# Side-chain changes in a minibinder against a phasin

The target is a phasin family protein from Paracoccaceae.

Target sequence: MSSDSTHPDLIAESARSSDRIIDRLSAQQQETLDRMDIAGQALLDGLTVGQREIADFVAERIRRDIETQKALMACRTLDDLRGLQADFMRNAFDQYFSEMARLLDIGRDVLARSAKPPVP

Starting minibinder: MEEEEDDFDTKDRKIFLEEFRTLLKEEQALAKALAKFKKKSGSSSDAFIILLARFIAIPEKMAKIMKKIK

All structures and binding outcomes here are computed predictions, not measurements.

## 1. E2A+S45I

The starting design is the first baseline. Neither binder E2, in a loop, nor S45, in helix 2, touches the target steadily. This candidate is predicted to bind worse. The new residues make no steady contact either, while binder L24 and L52 lose target D65 and I54. The cause may be indirect.

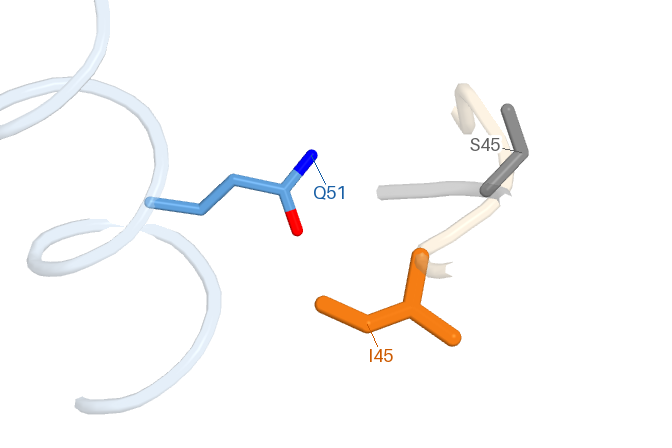
S45I near target Q51, with the old side chain gray, the new one orange and target residues blue. These views use one predicted model apiece and draw its polar contacts as dashes; the text follows the consensus of the predictions, so the two can differ.

## 2. F20L+M66F

Binder F20, in helix 1, rests against target T68, Q69 and L72; binder M66, in helix 2, meets target L72, Q85 and F88. Predicted binding is worse. Leucine keeps only target L72, and the new phenylalanine trades L72 for T68 and L84. Lost coverage or a poorly fitting ring could be responsible.

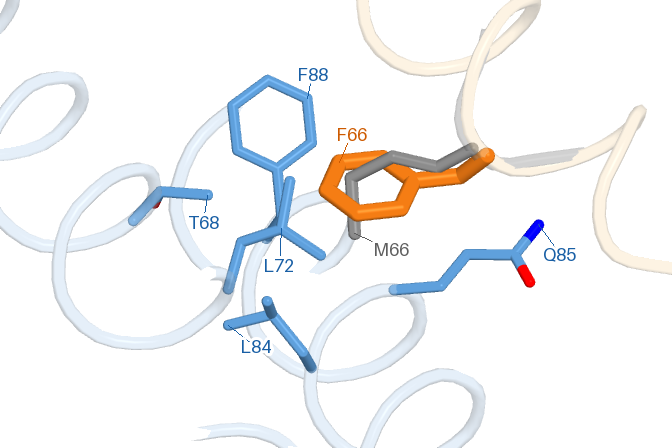
M66F with target T68, L72, L84, Q85 and F88.

## 3. Q28T+M66K

Binder Q28 lies against target I62, and binder M66 against target L72, Q85 and F88. The pair is predicted to bind far worse, with no reliable placement on the target. Putting a charge beside leucine and phenylalanine is a likely cost, though threonine may contribute.

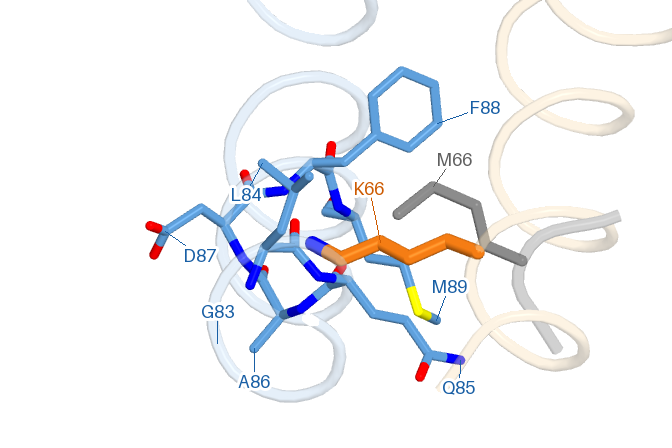
M66K overlaid on the baseline pose, near target L84, Q85, F88 and M89.

## 4. G42E+M66S

Binder G42 is a loop residue without steady contact, while M66 covers target L72 and F88. Again the candidate is predicted to bind far worse, and its position is uncertain. Serine is probably too small and polar for this patch; losing glycine may also strain the loop.

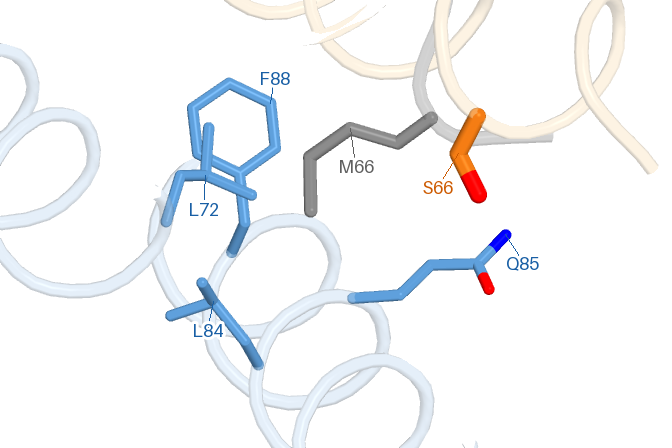
M66S overlaid on the baseline pose, with target L72, L84, Q85 and F88.

## 5. S43F+F55N

Binder S43 has no steady partner, whereas F55, in helix 2, spans target V58, R61 and I62. The prediction is for far worse binding. In a shifted pose, binder F43 reaches target Q51. Asparagine keeps target V58 and hydrogen-bonds to Y96, but that probably cannot replace the ring's broad nonpolar surface.

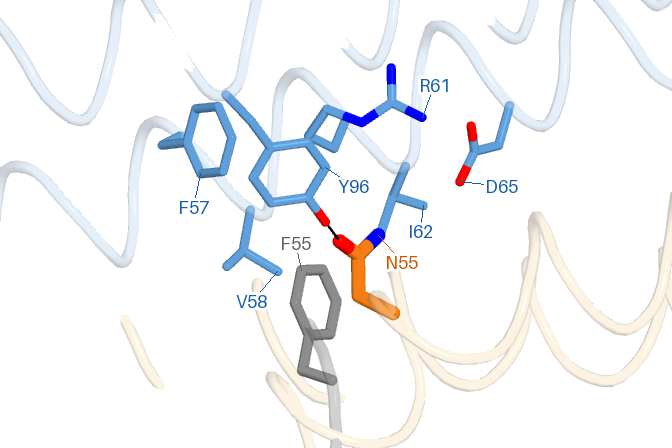
F55N with target V58, R61, I62 and Y96.

## 6. F20D+F55S

Binder F20 covers target T68, Q69 and L72, and binder F55 covers target V58, R61 and I62. This candidate is predicted to bind far worse. No dependable pose emerges, plausibly because small polar groups replace a hydrophobic anchor on each helix.

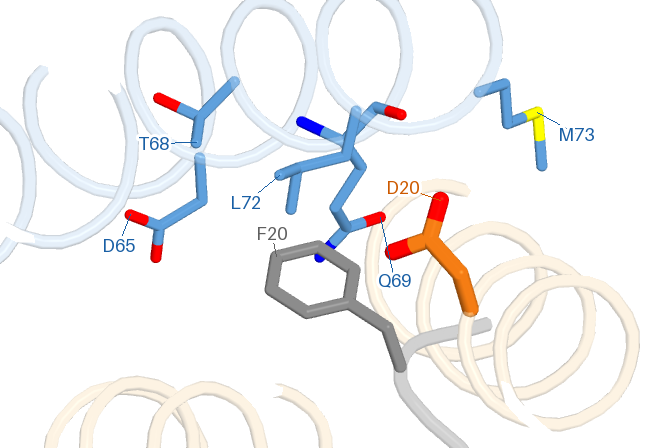
F20D with target D65, T68, Q69, L72 and M73.

## 7. R13Q+A63N

Binder R13 hydrogen-bonds to the backbone of target M73, and binder A63 grazes target F88. Predicted binding is about the same. Glutamine bonds to the backbone of target L72, M73 and C75, while asparagine stays peripheral. The pose shifts and binder F8 loses target L81, perhaps offsetting any gain.

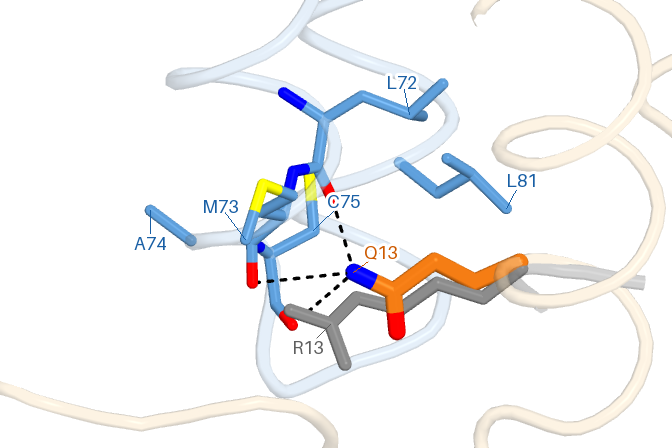
R13Q with target L72, M73, C75 and L81.

## 8. E5L+F20I

Binder E5 is a loop residue with no steady contact; F20 sits on target T68, Q69 and L72. The candidate is predicted to bind worse. The pose moves, leucine finds target R76, and isoleucine keeps only L72. The same narrowing occurs with F20L, suggesting that the ring's breadth matters.

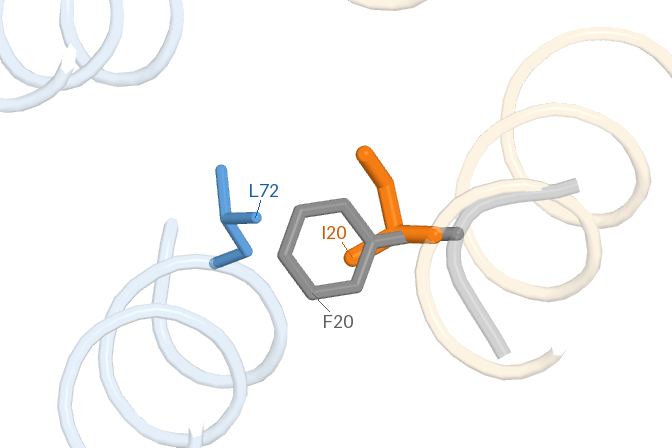
F20I beside target L72.

## 9. F8I+P59E

Binder F8, in a loop, touches target L81. Binder P59, in helix 2, only skims target R61, F88 and A92. This pair is predicted to bind better and becomes the baseline. Isoleucine has no steady contact, but glutamate forms a salt bridge with target R61 and a hydrogen bond with Y96, despite the nearby negative D65. These bonds, and removing a helix-straining proline, are plausible reasons, although neither change is tested alone.

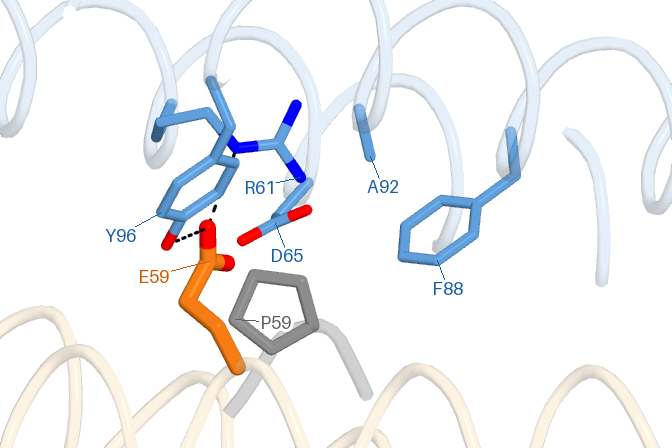
P59E with target R61, D65 and Y96.

## 10. E27D+A63V

Binder E27, in helix 1, lies against target I62, close to the like-charged D65. Binder A63 now touches target M89. Predicted binding hardly changes, so the baseline stands. In a shifted pose, aspartate adds contact with target I66 and a hydrogen bond to Q69, while valine only brushes F88 and M89. Gains and losses seem to balance.

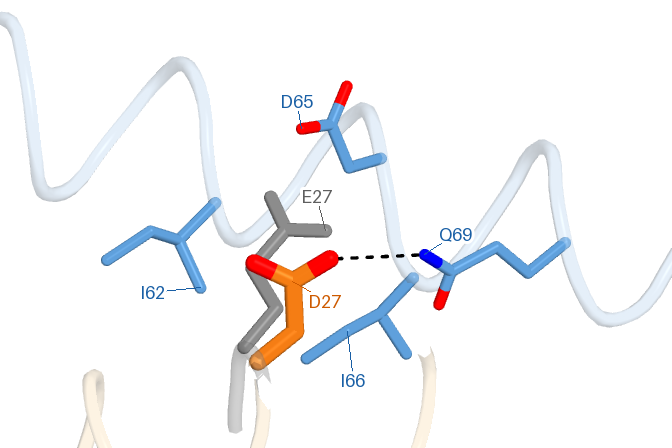
E27D with target I62, D65, I66 and Q69.

## 11. E27S+Q28K

Binder E27 meets target I62 near D65, and binder Q28 now just grazes target I62 and I66. The result is far worse predicted binding, with no trustworthy pose. Removing an apparent repulsion is evidently not enough. Serine may cover too little, or lysine may suit the isoleucines poorly.

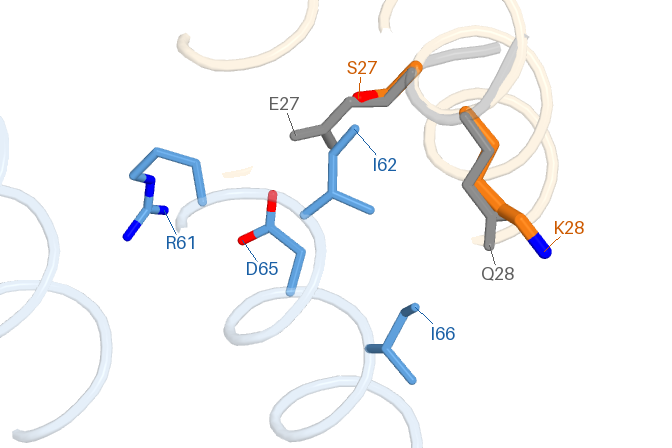
E27S+Q28K overlaid on the baseline pose, with target R61, I62, D65 and I66.

## 12. L34V+K70A

Binder L34, in helix 1, touches target V58; the terminal K70 makes slight contact with target L78 and L81. The candidate is predicted to bind better, and both changes carry forward. Valine meets target A55 and V58, and alanine nestles against L81 and R82. Binder F37 gains a backbone hydrogen bond with target Q51, and binder K38 a salt bridge with target D56. Smaller side chains may permit a closer fit, but their separate shares are unknown.

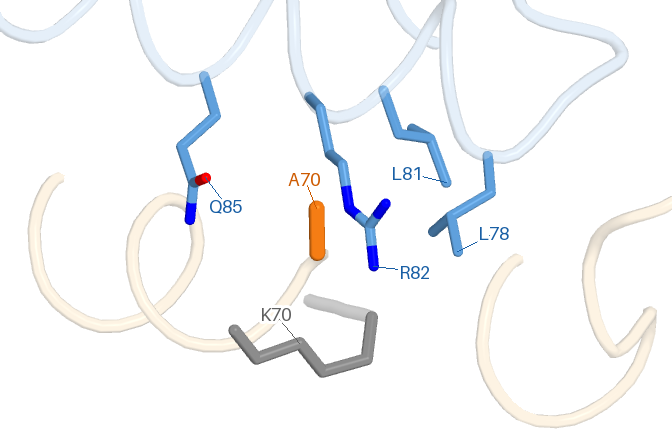
K70A with target L78, L81, R82 and Q85.

## 13. Q28I+S43V

Binder Q28 lightly touches target I62 and I66, and binder S43 brushes target L44. Predicted binding stays level, and neither change is kept. Isoleucine settles against target I66, and valine against L44 and L47. Binder K40 loses its backbone bond with target Q51, which may cancel the added hydrophobic contact.

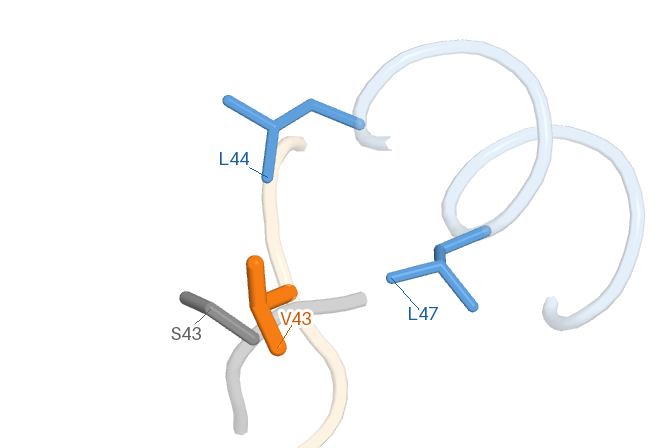
S43V with target L44 and L47.

## 14. E27Q+L52D

Binder E27 adjoins target I62 and D65, while L52, in helix 2, leans on target I54. This candidate is predicted to bind far worse and cannot be placed with confidence. Aspartate against isoleucine is a likely penalty. However, both candidates that neutralize position 27 fare poorly, so that charge may matter too.

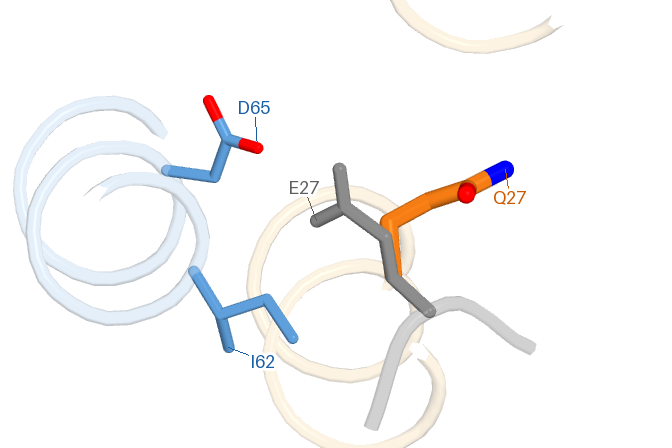
E27Q overlaid on the baseline pose, with target I62 and D65.

## 15. R21K+A70S

Binder R21 skims target Q69, and binder A70 contacts target L81 and R82. The prediction shows about the same binding, leaving the baseline in place. Lysine lies against target Q69, and serine exchanges alanine's contacts for a hydrogen bond to Q85. Either small residue appears acceptable at the terminus.

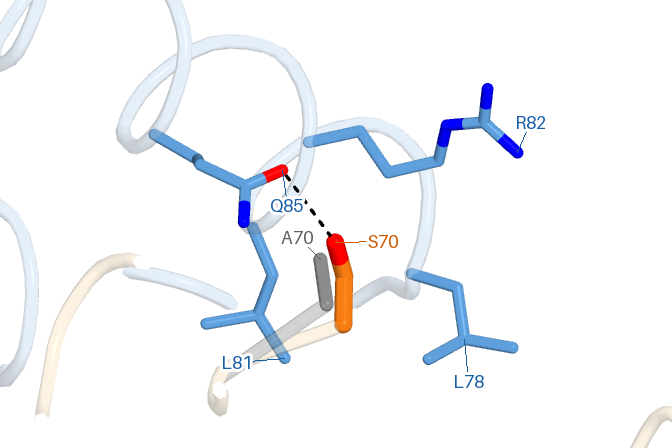
A70S with target L78, L81, R82 and Q85.

## 16. L24F+S41P

Binder L24, in helix 1, fits against target D65, I66 and Q69; binder S41, in the loop, grazes target T48 and Q51. Far worse binding is predicted. Phenylalanine trades target Q69 for I62, and proline touches T48. Backbone bonds from binder F37 and K40 to target Q51, and binder G42 to target T48, disappear, though G42 gains one to Q51. Proline may distort the loop, or the larger ring may displace the helix.

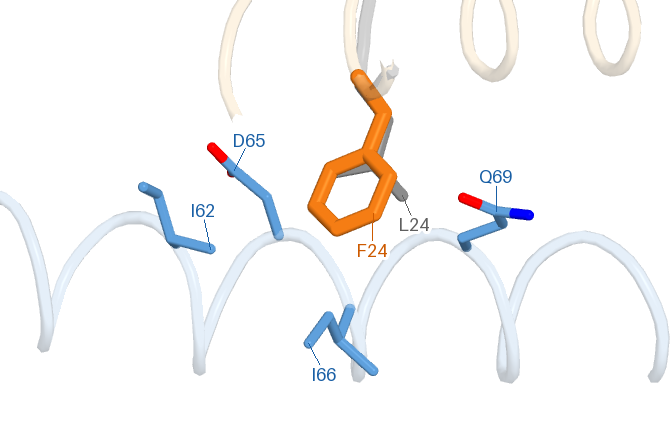
L24F with target I62, D65, I66 and Q69.

## What the target wants

The best design is candidate 12, carrying F8I+L34V+P59E+K70A, and it is predicted to bind far better than the start.

Final sequence: MEEEEDDIDTKDRKIFLEEFRTLLKEEQALAKAVAKFKKKSGSSSDAFIILLARFIAIEEKMAKIMKKIA

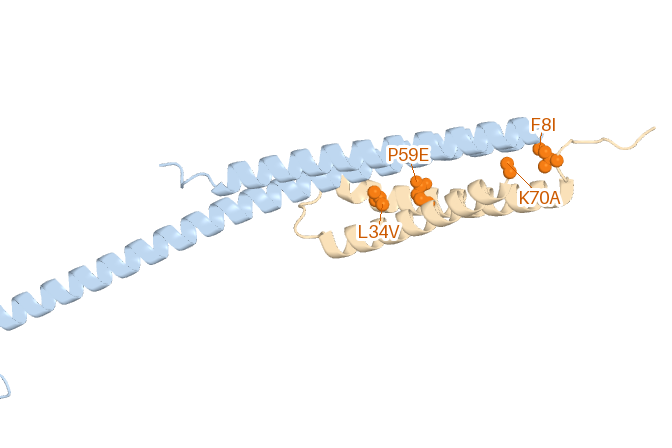
The final complex, with the target pale blue, the binder pale orange and changed side chains as orange spheres.

The predictions favor a hydrophobic face along the target's helices: binder F20 at target L72, binder L24 at target I66, binder L52 at target I54, binder F55 at target V58 and I62, and binder M66 at target L72 and F88. Positions 20 and 55 appear to need broad rings, and 66 a flexible nonpolar chain.

Around that face, the favored binder has glutamate at 59 facing target R61 and Y96, an acid at 27, and compact residues at 34 and 70. Its backbone from 37 to 42 hydrogen-bonds with target T48, Q51 and R52.

Because every change comes paired, these preferences remain inferences. The predictions argue against small polar or charged residues at the hydrophobic anchors, against combining extra bulk at 24 with proline at 41, and against assuming that an added contact is an improvement.